Substitutions in a nanobody directed at a CENP-V/GFA domain-containing protein

The target is a CENP-V/GFA domain-containing protein from Pseudomonadota.

Target sequence: MTVMLTGQCQCGAIRYTVQGDPAYSALCHCGDCRASAGAPMVGWALFPEDKLIISGEPVSYRSSENAIRQFCGTCGTGLFYRNPVVFPGGIDLQTATLDDQDAIPPQAHIQWAEAAPWVKAIQDLPRFDRYPEAP

Starting nanobody, numbered sequentially along the chain: EVQLVESGGGLVQPGRSLTLSCAASGFTVSSYVMGWYRQAPGKQRELVAAIVNGLPFYRDSVKGRFTISRDNAKNSIYLQMNSLRPEDTALYYCARGKNIFFLGYPLYWGQGTQVTVSS

Folding the sequences together gives this model.
């Protein structure tokens, strides 16, 4: 195993290093993920917790009986999710926080039934490399 | 016709080892998340270890002592339990998750195999 990746929150107060391959990488569309991140979907990659080294002090929010979400208390960036009932000894990291955004591309959509209808047709929207040009 | 049959439990002294086996039929173990749960008397069933897409995951209390493994040729999963402690005493269940990514709340369980560690 030769893969070592790094990531961080927007302000840099929380940093992490992770070794090895994830068990999965997926885009989650559930309502809790949308609300937590303020985004139409969230990318997650699951690792054994002992493969992750965290520098700094993320703030924890217990979003349900068994679910813990972690974020930077300074800049608000969502970083980690834990649920020992669903995956014991595991940690999900938000893949958008990886320094190399292409390192762990998603393999699937999950909770697709909860995706906003417009998300299911997102490829049909016009694409501008920057902002639309003024007339 | 999904079946999970656990075996290998027994009575052992603290510090000893046991290997639990789970023979699966009606599905291919490599196509699902597989796990071991345990339930001590008067306690809720708790997840001990899982294999998710070939990677093992462990609760903290057993990490370093227990090893989950999979043998695709025998369509079986195993739990090697070393350095057993009295608090490991429980009925151990093999479980199959709903899909290849998440264990969730498993719908398929074995009958369980008893592990007793006498102090």

All structures and outcomes here are computed by a model, and none has been measured in a laboratory.

1. The first round makes L55P in CDR2 of the binder, and predicted affinity falls sharply. In the starting design Leu55 rests against the target's Pro22 and Ala23, whereas the proline variant cannot be placed on the target with confidence. Proline has less reach than leucine and restricts the backbone, so it may both give up this contact and distort the loop. The starting design remains the running best.

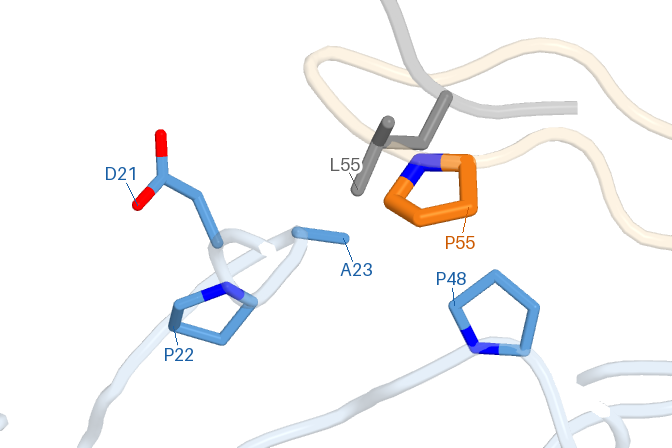
L55P near target Asp21, Pro22, Ala23 and Pro48, with the variant laid onto the earlier pose, the old side chain in gray, the new one in orange and target residues in blue. Each close-up shows one of several predicted models, with close polar atoms joined by dashes; the text follows the consensus of the predictions, so the two can differ.

2. With L55Y at the same position, the nanobody is much less likely to bind, by the model. No reliable pose emerges to show whether tyrosine could take over the contacts with target Pro22 and Ala23. Tyrosine does not constrain the backbone as proline does, so its bulk or flat shape is the more plausible difficulty. Leu55 is kept.

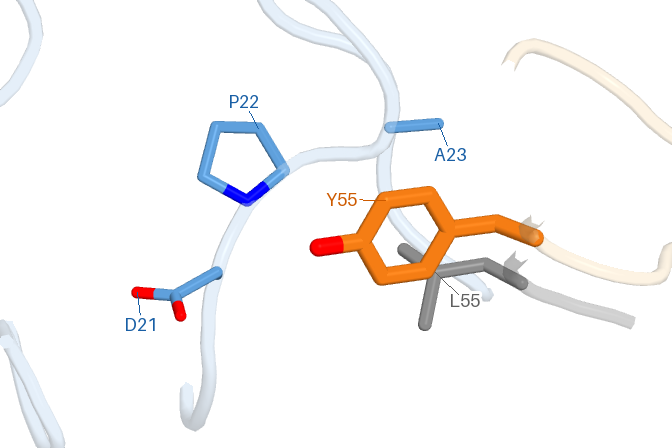
L55Y beside target Asp21, Pro22 and Ala23.

3. L55E is predicted to weaken binding greatly and is dropped. The placement of the binder is again uncertain. A carboxylate is a poor partner for the nonpolar side chains of target Pro22 and Ala23, and the target's nearby Asp21 may repel it.

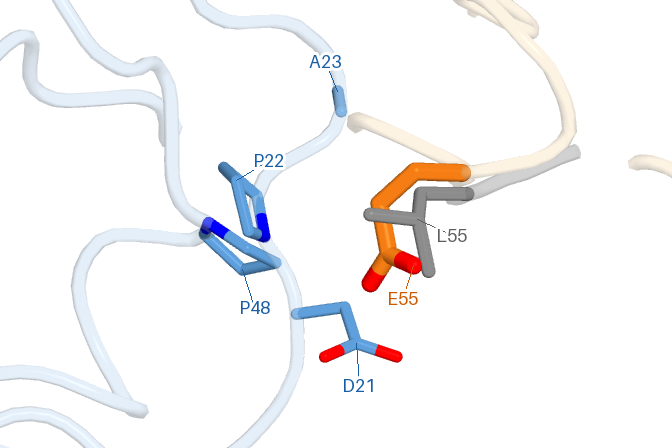
L55E with target Asp21, Pro22, Ala23 and Pro48.

4. F57R, also in CDR2, is computed to be strongly unfavorable. The ring of Phe57 lies in a largely nonpolar patch formed by target Ala23, Leu46, Phe47, Pro48 and Gly90. The arginine variant yields no dependable complex, presumably because a flexible, charged side chain is costly to bury there. The running best is unchanged.

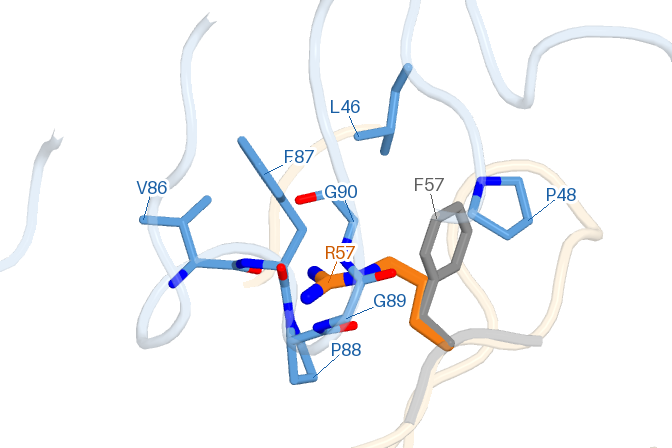
F57R laid onto the earlier pose, with target Leu46, Pro48 and the loop from Val86 to Gly90.

5. Predicted affinity falls steeply with the CDR2 substitution N53L. The binder's Asn53 forms a hydrogen bond to the backbone of target Ala23, which a leucine side chain cannot do. Losing this bond is a reasonable explanation, although the variant's pose is too uncertain to confirm it. Asn53 stays.

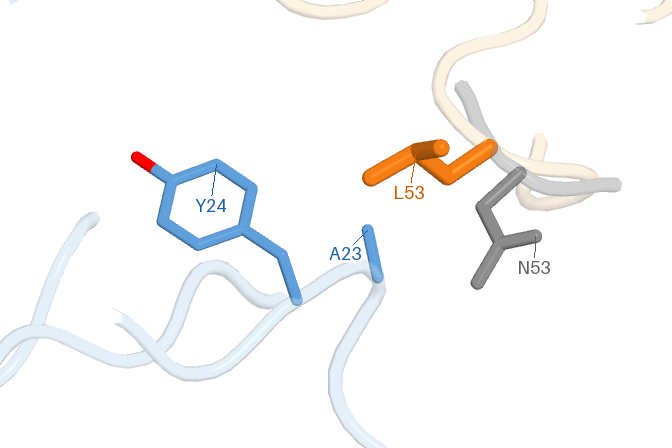
N53L next to target Ala23 and Tyr24.

6. F57V makes the nanobody far less likely to bind, by the model, and is set aside. No convincing binding arrangement is found. Valine is nonpolar but probably too short to span the target patch from Ala23 to Gly90. Taken with the arginine result, this suggests that the position needs both size and hydrophobic character.

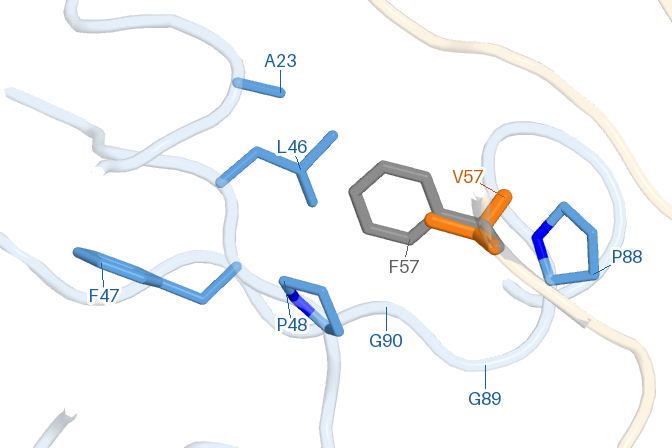
F57V superposed on the earlier pose, with target residues including Ala23, Leu46, Phe47, Pro48 and Gly90.

7. L103Y, in CDR3, is predicted to strengthen binding. Leu103 only grazes target Val86, while Tyr103 lies against target Tyr24 and Ile110. Other binder residues gain contacts too: Asn53 now presses on target Ala23, and Phe102 reaches target Leu46 and forms a backbone hydrogen bond with Tyr24. The larger aromatic side chain appears to seat CDR3 more closely on the target. This variant becomes the running best.

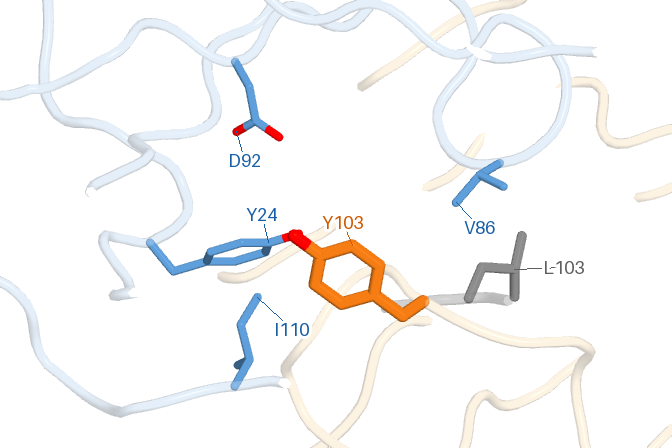
L103Y among target Tyr24, Val86, Asp92 and Ile110.

8. Adding G104L at the next CDR3 position is computed to be unfavorable. Gly104 has no consistent contact with the target, and leucine merely brushes target Phe87. The binder's Tyr103 picks up target Val86, but its Val52 loses touch with target Tyr24, and its Phe102 gives up both the hydrogen bond to Tyr24 and the contact with Leu46. Glycine may allow a loop shape that leucine disturbs. The running best still carries L103Y alone.

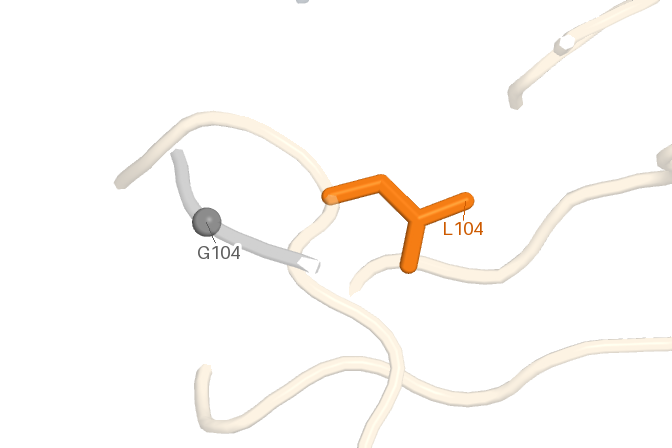
G104L with the old binder laid onto the new pose and no target residue close enough to draw.

9. Predicted affinity rises with F102V in CDR3. Phe102 contacts target Tyr24, Leu46, Val86 and Phe87; the smaller valine keeps only Leu46 and Phe87, and the backbone hydrogen bond to Tyr24 disappears. The binder's Val52, Asn53 and Tyr103 also lose their packing against target Tyr24, Ala23 and Ile110, respectively. In exchange, the binder's framework Leu47 and CDR2 Ala50 and Val52 all meet target Phe87. Removing the bulky ring plausibly lets Phe87 settle against this nonpolar face of the nanobody, outweighing the losses. F102V joins L103Y in the running best.

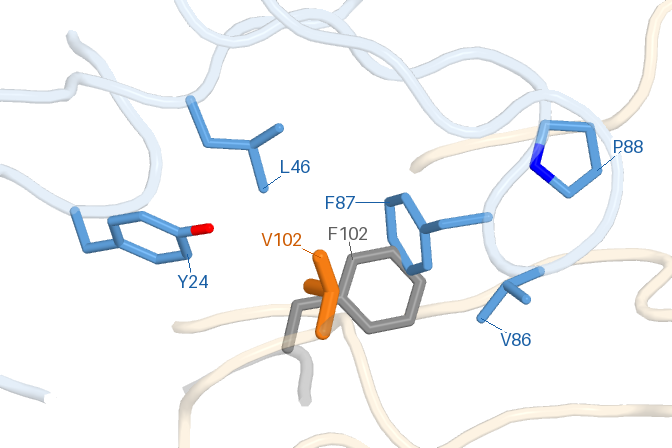
F102V with target Tyr24, Leu46, Val86, Phe87 and Pro88.

10. With L107E, further along CDR3, the nanobody is more likely to bind, by the model. Neither leucine nor glutamate makes lasting contact with the target, so the contacts do not explain the gain. A charged residue may simply suit a position away from the interface. The substitution is carried forward with F102V and L103Y.

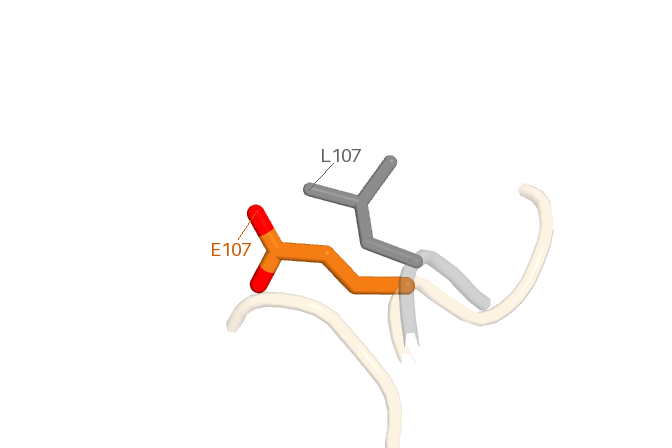
L107E, with no target residue near enough to be shown.

11. This round applies L55E to the updated running best, and it is predicted to weaken binding severely. This time the new contacts can be seen: Glu55 leaves target Pro22 and Ala23, lies against Pro48 and forms a salt bridge with target Lys51. The charge pair apparently does not compensate for the lost nonpolar packing, in line with round 3. Leu55 is retained.

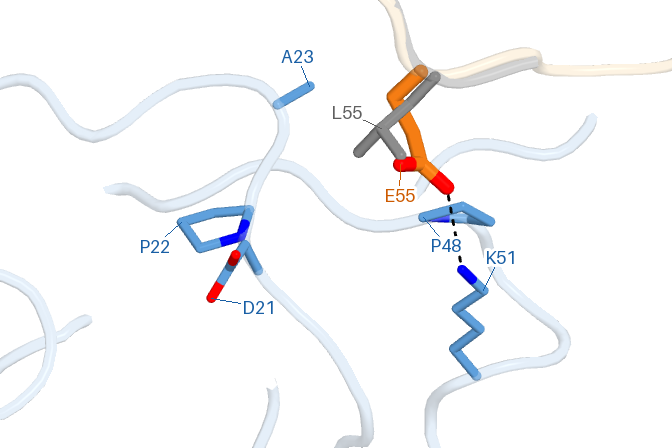
L55E with target Asp21, Pro22, Ala23, Pro48 and Lys51.

12. Y103F removes a single hydroxyl from CDR3, and predicted affinity falls by a large margin. In the running best, Tyr103 sits differently than in round 7, lying against target Tyr81, Asn83 and Phe87 and hydrogen bonding to target Asp92. Phenylalanine lacks that bond and contacts Val86 and Phe87. The binder's Leu47, Ala50 and Val52 all lose Phe87, while Val52 and Asn53 return to packing against target Tyr24 and Ala23, respectively. The hydroxyl therefore seems to anchor the whole arrangement around Phe87, and Tyr103 stays.

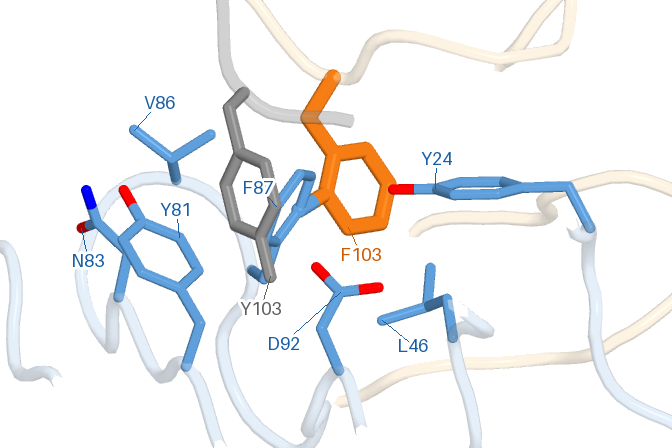
Y103F among target residues including Tyr81, Asn83, Val86, Phe87 and Asp92.

13. V52F, in CDR2, is computed to be highly unfavorable. Val52 fits against target Ala23 and Phe87, and with phenylalanine in its place the model settles on no clear pose. The space between these target residues is probably too tight for a ring. The substitution is not kept.

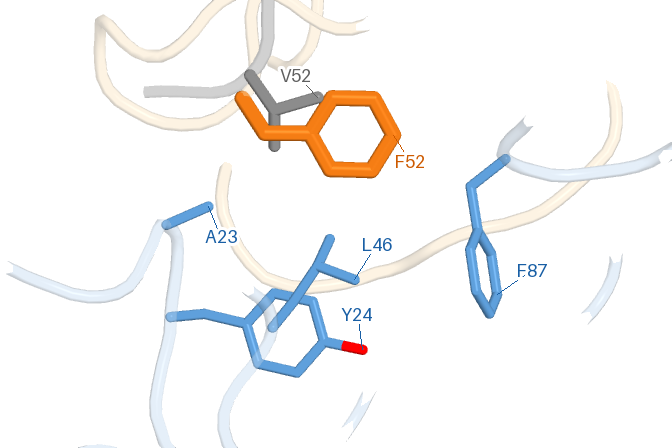
V52F beside target Ala23, Tyr24, Leu46 and Phe87.

14. F57N leaves the nanobody much less likely to bind, by the model. Phe57 now touches target Phe87 as well as its original patch, and the asparagine variant has no trustworthy placement. A small polar amide would be expected to cover little of this surface and to pay a penalty for leaving water. The running best stands.

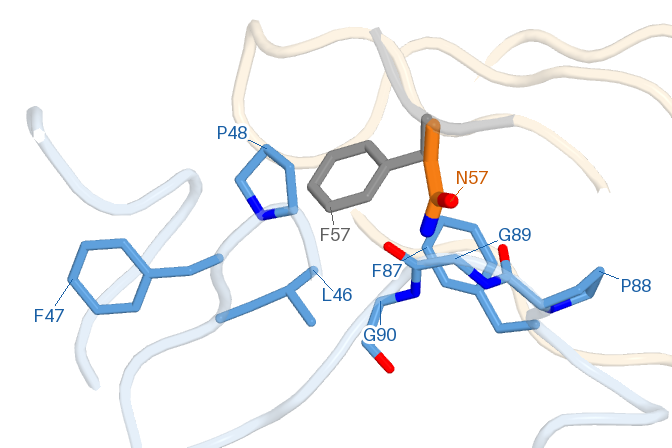
F57N laid onto the earlier pose, with target Leu46, Phe47, Pro48 and the loop from Phe87 to Gly90.

15. F57V, repeated on the running best, is predicted to weaken binding drastically. As in round 6, a well-defined complex gives way to an uncertain one. The CDR3 substitutions evidently do not make the ring's broad contact with the target dispensable, and Phe57 is kept.

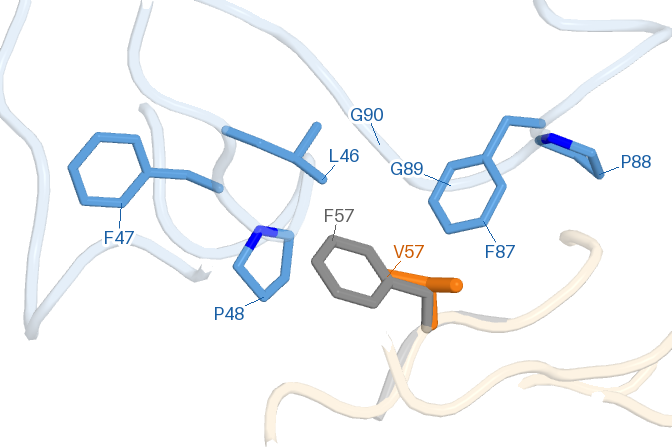
F57V superposed on the earlier pose, with target Leu46, Phe47, Pro48 and Phe87 through Gly90.

The best design overall is F102V/L103Y/L107E, whose predicted affinity is far above that of the starting nanobody.

Final sequence: EVQLVESGGGLVQPGRSLTLSCAASGFTVSSYVMGWYRQAPGKQRELVAAIVNGLPFYRDSVKGRFTISRDNAKNSIYLQMNSLRPEDTALYYCARGKNIFVYGYPEYWGQGTQVTVSS

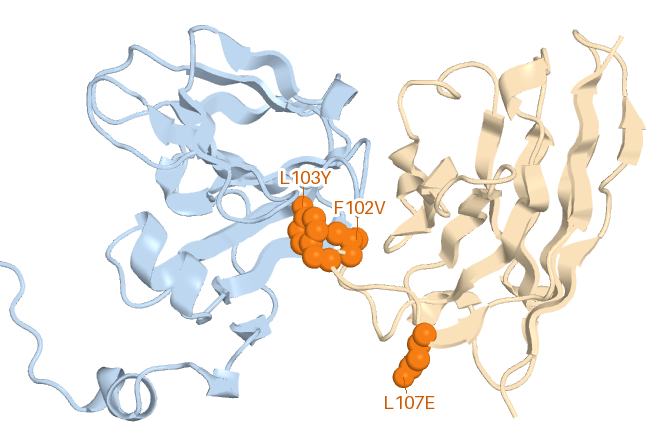
The whole final complex, with the target in pale blue, the binder in pale orange and the F102V/L103Y/L107E side chains as orange spheres.

The predictions favor a binder that covers the target's nonpolar surface around Ala23, Leu46, Pro48 and Phe87 and adds well-placed hydrogen bonds. In CDR2, this means a large aromatic side chain at position 57, leucine at 55 against target Pro22 and Ala23, a compact valine at 52, and asparagine at 53 to bond with the Ala23 backbone. In CDR3, they favor tyrosine at 103, whose hydroxyl reaches target Asp92, and valine over phenylalanine at 102, which appears to let the binder's Leu47, Ala50 and Val52 close around target Phe87. Glycine at 104 and glutamate at 107 are each preferred to leucine, though neither holds a steady contact. The modelled interface also pairs the binder's Arg59 with target Pro88, Phe101 with Ile110, and Lys63 with Asp50 in a salt bridge, but these positions are untested. The changes to avoid are a smaller or polar residue at 57, proline, tyrosine or glutamate at 55, a bulky ring at 52, and loss of the hydrogen-bonding group at 53 or 103.